The starting design is a 118-residue nanobody against PZ12b, a protein from Campylobacterales, and it has no reliably predicted position on that target. All structures and binding outcomes here are computational predictions, not measurements.

Target sequence: MLTIETSKKFDKDLKILVKNGFDLKLLYKVVGNLATEQPLEPKYKDHPLKGDLKDFRECHLKPDLLLVCQIKKQENTLFLVRLGSHSELF

Starting nanobody: EVQLVESGGGLVQPGGSLTLSCAASGSSFLFILMAWYRQAPGKKRELVAGILGPGNTIYADSVKGRFTISRDNAKNSVYLQMNSLRAEDTAVYYCAVQDLGYSPPLHWGQGTLVTVSS

The predicted pose of the binder on its target:
Amino acid sequence: MLTIETSKKFDKDLKILVKNGFDLKLLYKVVGNLATEQPLEPKYKDHPLKGDLKDFRECHLKPDLLLVCQIKKQENTLFLVRLGSHSELF
Amino acid sequence: EVQLVESGGGLVQPGGSLTLSCAASGSSFLFILMAWYRQAPGKKRELVAGILGPGNTIYADSVKGRFTISRDNAKNSVYLQMNSLRAEDTAVYYCAVQDLGYSPPLHWGQGTLVTVSS
């Protein structure tokens, strides 16, 4: 199992979403599968980012709710970077 | 603030069984991880078993097939069924939980002693 770590920006992103009624079960399902290196269902559209962000991955928790993360294999870590809409993140 | 209450430790003979329990309370999010760690005298604390919110489990190689972790989300509780206990399982066992958006990422219980001795 990968160790789960979060950025300060992710922590802020999550707090705002939870205050607005976001369902943590959805996030925890995706993060749990990533941390155990289990395949994600196709609907989550897990893929690497491109260009300068190619070391990062993006998952669609909802059509316009994205999790940006990084798998640091040498450190055995799943690093959660951002959580939000396309317009908030890009 | 998360509070963890551990129970079920004790003295048991080799080959015996114990069940450890840990109940989490306080204002918190649903835990992404509930886990058991152990620390034997003079050794580093090590992960024994973990269970994630969706039910995925992980076990240390030394306990696979002997220990079973489970959780009850309605009670915010995690359990460790320990079977076929050996002297090398003697340690203080710690409950730990992880709540995303809280720092530090792991919250620890006070520990419960398991002694496996004839």
């Amino acid at each position: 199992m990968l160790t789960i770590e979060t950025s300060k920006k992710f922590d802020k992103d999550l707090k705002i979403l939870v205050k607005n009624g976001f369902d943590l079960k959805l996030l925890y399902k995706v993060v749990g599968n990533l941390a155990t290196e289990q395949p994600l269902e196709p609907k989550y559209k897990d893929h690497p980012l491109k260009g300068d962000l190619k070391d990062f991955r993006e998952c669609h928790l909802k059509p316009d709710l994205l999790l940006v993360c990084q798998i640091k294999k040498q450190e055995n870590t799943l690093f959660l970077v951002r959580l939000g809409s396309h317009s908030e993140l890009f | 603030e998360v509070q963890l209450v551990e129970s079920g430790g004790g003295l048991v003979q080799p080959g015996g069984s114990l069940t450890l329990s840990c109940a989490a309370s306080g204002s918190s999010f649903l835990f992404i991880l509930m886990a058991w760690y152990r620390q034997a005298p003079g050794k580093k604390r090590e992960l024994v078993a973990g269970i994630l919110g969706p039910g995925n489990t992980i076990y240390a190689d030394s306990v696979k097939g002997r220990f079973t972790i489970s959780r009850d989300n309605a009670k915010n509780s995690v359990y460790l069924q320990m079977n076929s206990l050996r002297a090398e399982d003697t340690a203080v066992y710690y409950c730990a939980v992880q709540d995303l958006g809280y720092s530090p990422p792991l919250h620890w219980g006070q520990g419960t002693l398991v002694t496996v001795s004839s």

Residues are numbered sequentially along each chain, not by an antibody scheme. Every replacement is in the nanobody, whose binding loops are CDR1, CDR2 and CDR3. The computed binding of each mutant is compared with that of the parent sequence, the best design up to that point.

## Gly101→Arg

Gly101→Arg, in CDR3, is expected to hurt binding. A flexible residue with no side chain gives way to a long, positively charged one, but neither design has a dependable placement from which to read the cause.

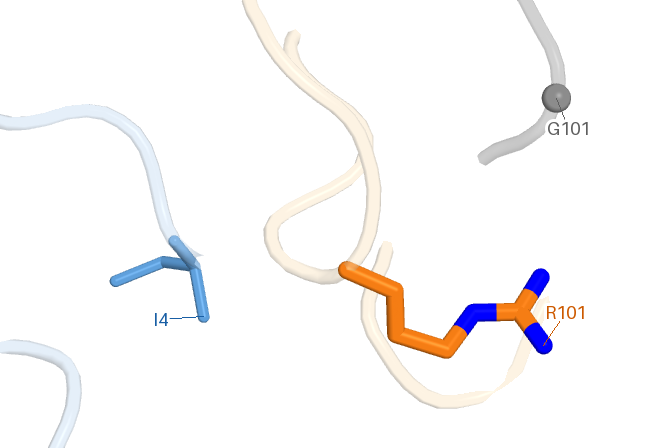
Gly101→Arg near target Ile4, with the old binder laid onto the new pose; close-ups show the old side chain in gray, the new in orange and target residues in blue. These views use one predicted model apiece and draw its polar contacts as dashes; the text goes by what most predictions agree on, which may be fewer bonds.

## Phe31→Val/Leu33→Phe/Leu100→Met

With Phe31→Val/Leu33→Phe/Leu100→Met, predicted affinity falls. These replacements reshape two hydrophobic side chains in CDR1 and one in CDR3. The nanobody's placement is still uncertain, and the loss cannot be assigned to any one of them.

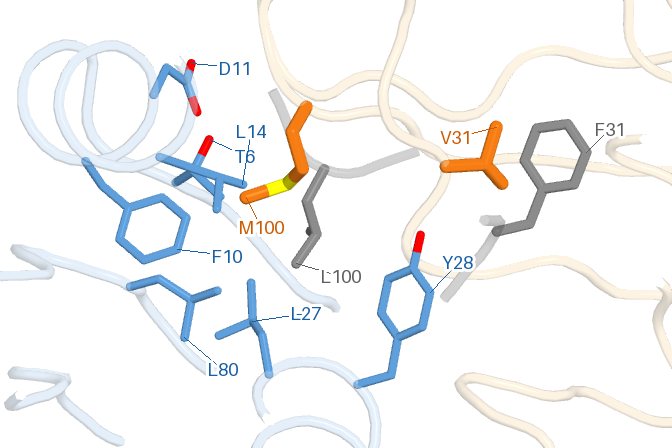
Leu100→Met and Phe31→Val, with target Thr6, Phe10, Leu14, Tyr28 and Leu80.

## Phe31→Ile

Taken alone, Phe31→Ile gives a predicted loss. This CDR1 position stays hydrophobic but gives up its aromatic ring. With no settled model of either complex, contacts offer no explanation.

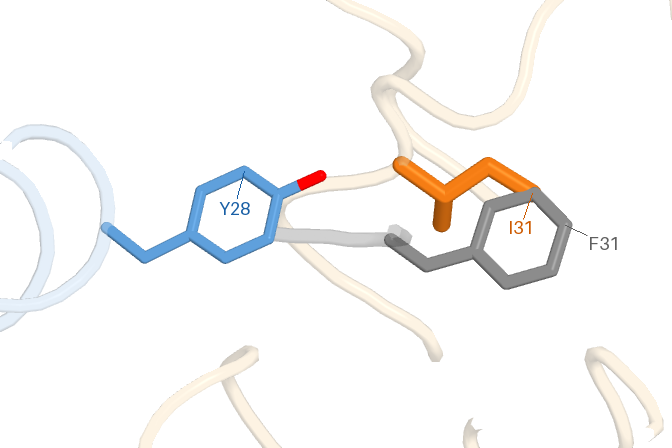
Phe31→Ile beside target Tyr28.

## Ile58→His

With Ile58→His in CDR2, predicted affinity rises, and the mutant becomes the parent sequence. The nanobody now takes a defined position, with His58 resting against target Met1. A flat ring may suit the flexible, sulfur-containing methionine side chain better than branched isoleucine does.

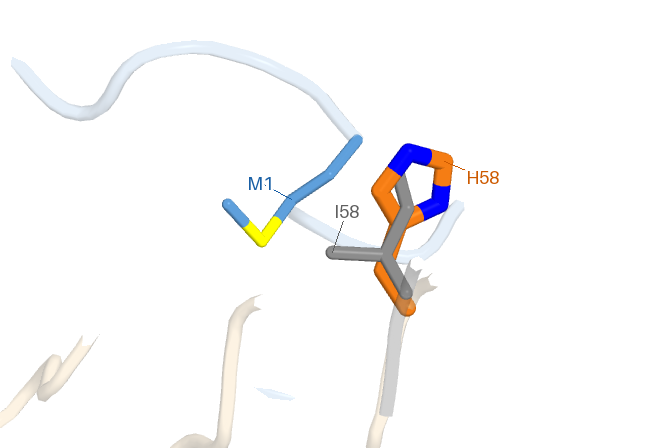
Ile58→His beside target Met1.

## Gln98→Tyr

With Gln98→Tyr in CDR3, computed binding goes down sharply. In the parent sequence, Gln98 forms a hydrogen bond to the backbone of Ile4, in a target strand; the mutant has no reliable placement. A slender amide pairs well with exposed backbone, and the bulky phenol probably cannot reproduce that geometry.

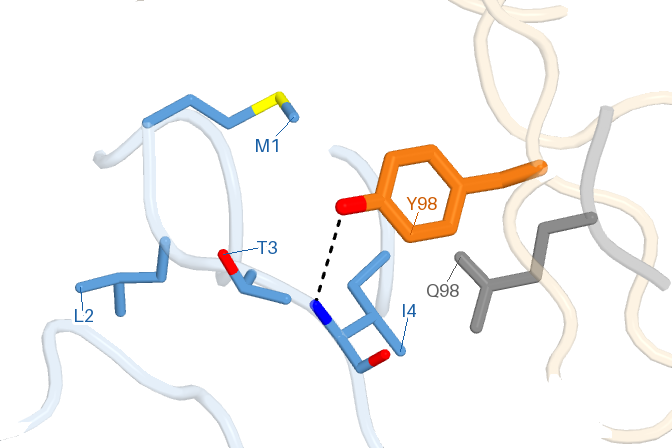
Gln98→Tyr, with target Met1, Leu2, Thr3 and Ile4.

## Leu52→Gln

Leu52→Gln, in CDR2, brings a large predicted loss. The leucine lies against target Met1 and Gly32, and with glutamine the complex is no longer well defined. Glycine leaves room on a helix surface for a partner's nonpolar side chain, whereas an amide there would probably shed water without finding compensating hydrogen bonds.

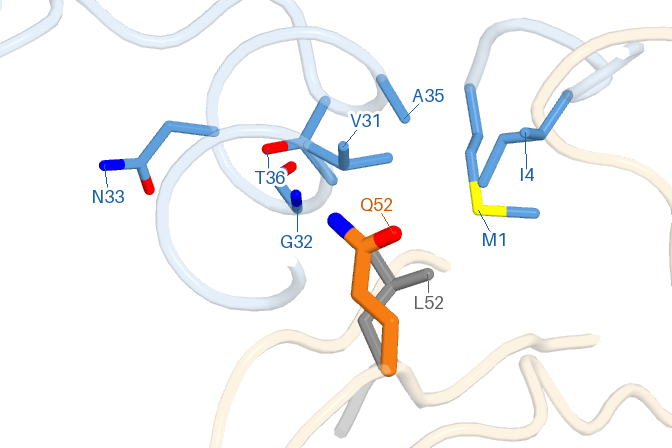
Leu52→Gln laid onto the earlier design's pose, with target Met1, Ile4, Gly32 and Thr36.

## Leu30→Gly

Leu30→Gly, in CDR1, leaves predicted affinity essentially unchanged, and the parent sequence is kept. The side-chain contact with target Tyr28 disappears, but the backbone hydrogen bond to it survives. New contacts may compensate: nanobody Phe29 meets target Leu14 and bonds through its backbone to Tyr28, while nanobody Gln98 settles against target Ile4.

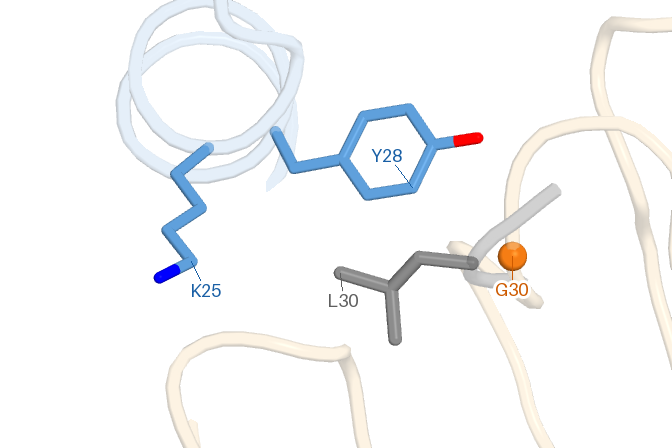
Leu30→Gly, with target Lys25 and Tyr28.

## Phe31→Ile alongside His58

In the parent sequence that carries His58, Phe31→Ile is again expected to hurt. The phenylalanine only grazes target Tyr28, yet the mutant lacks a dependable placement. So slight a contact does not readily explain the loss.

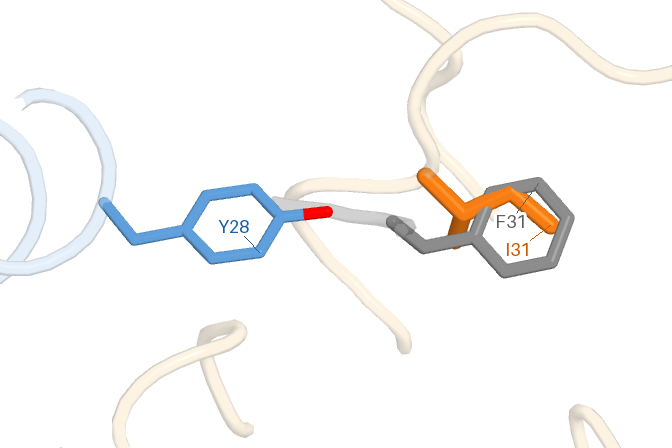
Phe31→Ile and target Tyr28.

## Leu52→Ala/Leu100→Val/Tyr102→Lys

After Leu52→Ala/Leu100→Val/Tyr102→Lys, predicted affinity decreases. In the parent sequence, Leu52 touches target Met1 and Gly32, Leu100 touches target Tyr28 and Leu80, and Tyr102 has no lasting partner. The mutant cannot be placed with confidence. Shortening both leucines plausibly removes useful hydrophobic surface, although the lysine may also contribute.

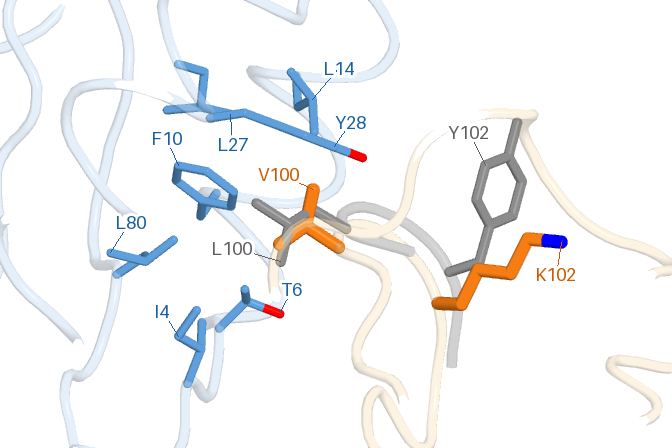
Leu100→Val and Tyr102→Lys, with target Ile4, Thr6, Phe10, Tyr28 and Leu80.

## Pro54→Asn/His58→Tyr

The CDR2 pair Pro54→Asn/His58→Tyr yields a predicted gain and is carried forward. Proline leans on Tyr28 and Lys29 of a target helix. Asparagine lies against target Lys29 and Gly32 and adds hydrogen bonds to the Lys29 backbone and to Asn33, which a proline side chain cannot make.

Nearby, nanobody Leu52 gains a contact with target Thr36, and nanobody Asn56 a hydrogen bond to it. Tyr58 keeps a ring on target Met1. The new polar network is a likely cause, though the two replacements are not separated.

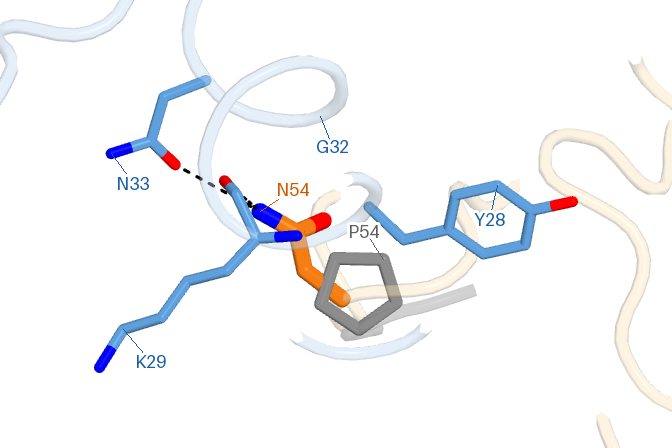
Pro54→Asn, with target Tyr28, Lys29, Gly32 and Asn33.

## Gly53→Ala/Gly101→His/Pro104→Ser

After Gly53→Ala/Gly101→His/Pro104→Ser, computed binding goes up, and all three replacements enter the parent sequence. The old residues have little or no contact with the target. Now the alanine meets target Tyr28, the histidine reaches target Val18, and the serine forms a hydrogen bond to target Thr6. These additions appear to fill gaps around CDR2 and CDR3, but their individual shares are unknown.

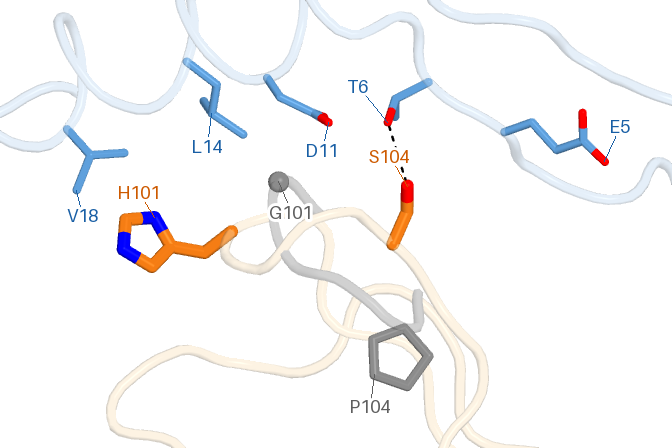
Gly101→His and Pro104→Ser, with target Glu5, Thr6, Asp11, Leu14 and Val18.

## Tyr58→Arg

Tyr58→Arg, in CDR2, makes predicted affinity fall steeply. The ring that rests on target Met1 is removed, and the model loses its defined arrangement. Since histidine also outperforms isoleucine here, the methionine seems to prefer an aromatic face to either a branched or a long, charged side chain.

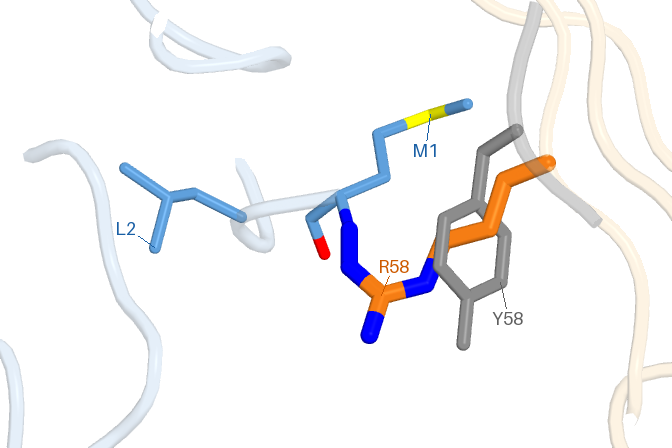
Tyr58→Arg, with target Met1 and Leu2.

## Ser28→Thr/Phe31→Ile/Tyr58→His/Asp99→Lys

Together, Ser28→Thr/Phe31→Ile/Tyr58→His/Asp99→Lys are expected to help, and this mutant becomes the parent sequence. Nanobody His58 stays on target Met1, while Thr28, Ile31 and Lys99 make no persistent contact. The old Phe31 and Asp99 only brush target Tyr28.

The surroundings shift. Nanobody Leu30 gives up its packing and backbone bond with target Tyr28 to lie against Leu14 and Leu24. Nanobody Leu52 picks up target Met1, and nanobody Ile32 leaves target Val31. These exchanges do not reveal which replacement helps, and Phe31→Ile, twice unfavorable alone, may simply be carried by the others.

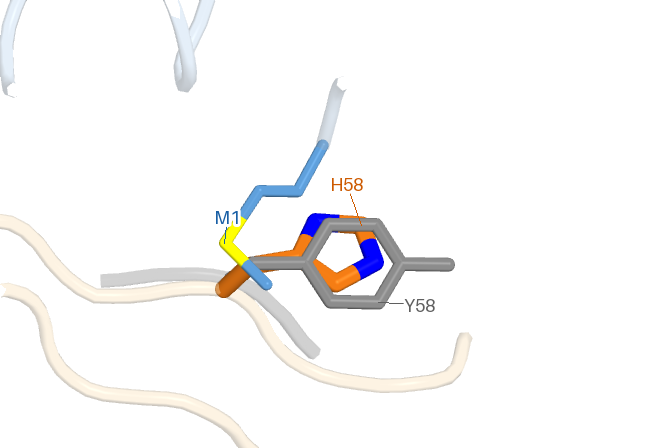
Tyr58→His beside target Met1.

## Ala53→Tyr/Asn54→Tyr

Ala53→Tyr/Asn54→Tyr, in CDR2, produces a large predicted loss. Both rings touch target Tyr28, and Tyr54 also lies along target Lys25 and Lys29, but the asparagine's contact with Gly32 and hydrogen bond to Asn33 are gone. Added contacts from nanobody Ile32, Leu52 and Asn56 do not make up the difference. The helix probably favors compact residues and a polar partner over extra bulk.

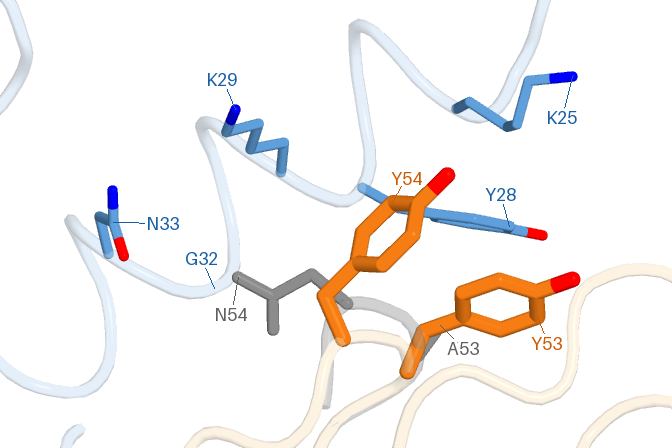
Ala53→Tyr and Asn54→Tyr, with target Lys25, Tyr28, Lys29, Gly32 and Asn33.

## Ile32→Ser/Leu100→Ile/Tyr102→Gln

With Ile32→Ser/Leu100→Ile/Tyr102→Gln, predicted affinity decreases greatly, and no reliable placement remains. All three original residues are engaged. Ile32 lies on target Ile4 and Tyr28, and Leu100 on target Thr6 and Phe10. Tyr102 covers target Ser7 and Lys8 while its backbone bonds to Thr6 and Asp11. Lost hydrophobic surface, altered branching or the missing ring could each be responsible.

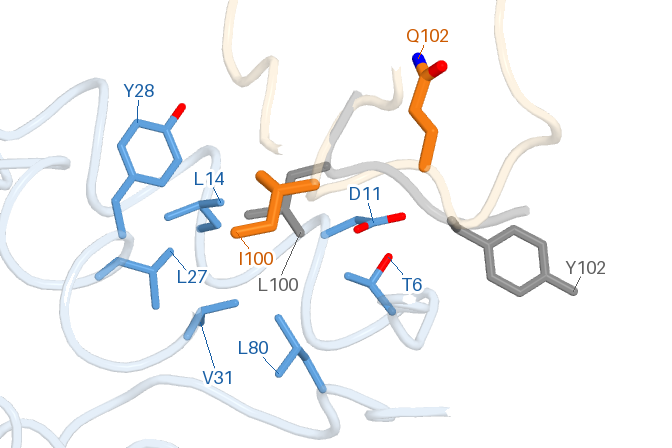
Leu100→Ile and Tyr102→Gln, with target Thr6, Asp11, Leu14, Tyr28 and Leu80.

## Leu52→Thr

In the Leu52→Thr mutant, computed binding goes down. Threonine still touches target Gly32 but no longer reaches Met1, and a new contact between nanobody Ile32 and target Val31 does not compensate. Taken with the glutamine mutant, this suggests that the position needs both reach and nonpolar character.

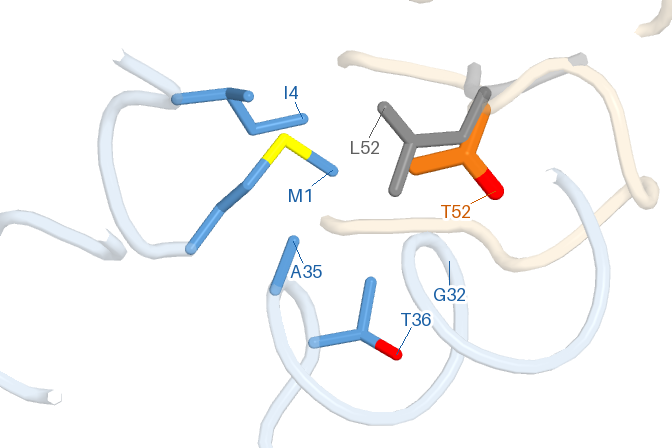
Leu52→Thr, with target Met1, Ile4, Gly32, Ala35 and Thr36.

## Phe29→Leu/Leu52→Phe/His101→Gly/Tyr102→Arg

Phe29→Leu/Leu52→Phe/His101→Gly/Tyr102→Arg leaves predicted affinity about level and is not adopted. Phe52 keeps target Met1 and Gly32 and extends to Ile4, Ala35 and Thr36. Leu29 keeps target Leu24, loses Val18 and gains a backbone bond to Tyr28.

In CDR3, Gly101 lacks the histidine's hydrogen bond to target Asp11. Arg102 retains a backbone bond to that aspartate but loses target Thr6, Ser7 and Lys8. Broader packing by CDR2 may offset a looser CDR3.

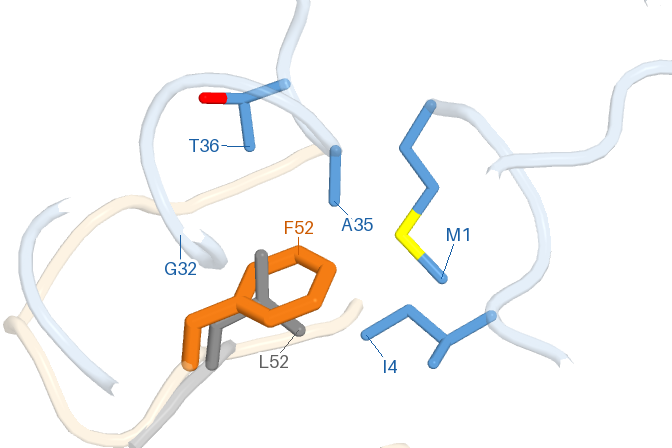
Leu52→Phe, with target Met1, Ile4, Gly32, Ala35 and Thr36.

## The resulting design

The best design of the series carries Ser28→Thr/Phe31→Ile/Gly53→Ala/Pro54→Asn/Ile58→His/Asp99→Lys/Gly101→His/Pro104→Ser. Its predicted binding is far better than that of the starting design, and its interface is modelled with confidence.

Final nanobody: EVQLVESGGGLVQPGGSLTLSCAASGSTFLIILMAWYRQAPGKKRELVAGILANGNTHYADSVKGRFTISRDNAKNSVYLQMNSLRAEDTAVYYCAVQKLHYSSPLHWGQGTLVTVSS

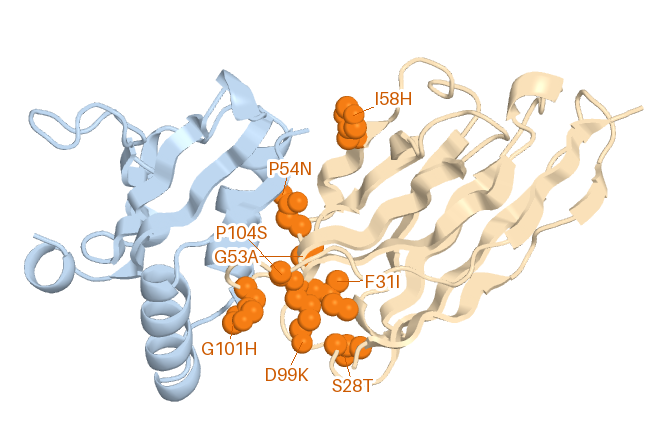
The whole final complex, with the target in pale blue, the nanobody in pale orange and side chains that differ from the start as orange spheres.

Around target Met1, the predictions favor an aromatic ring at nanobody position 58, either histidine or tyrosine, and a sizeable hydrophobic residue at 52, with nanobody Leu33 also in contact. Along the target helix from Tyr28 to Thr36, they favor compact and hydrogen-bonding partners: Ala53 against target Tyr28, Asn54 bonded to target Asn33, and Asn56 bonded to target Asn33 and Thr36.

CDR1 supplies hydrophobic contacts, with Phe29 and Leu30 covering target Leu14, Val18 and Leu24, and Ile32 bridging target Ile4 and Tyr28. In CDR3, the best-supported feature is the Gln98 amide bonded to the backbone of target Ile4. Nanobody Leu100, His101 and Tyr102 combine packing and hydrogen bonds from target Thr6 to Asp11, although the evidence for them comes from combined replacements.

The predictions argue against short or polar residues at nanobody position 52, arginine at 58, tyrosine at 98 and paired bulky rings at 53 and 54. Gly101→Arg and Phe31→Ile are also unfavorable on their own, for reasons the contacts leave open.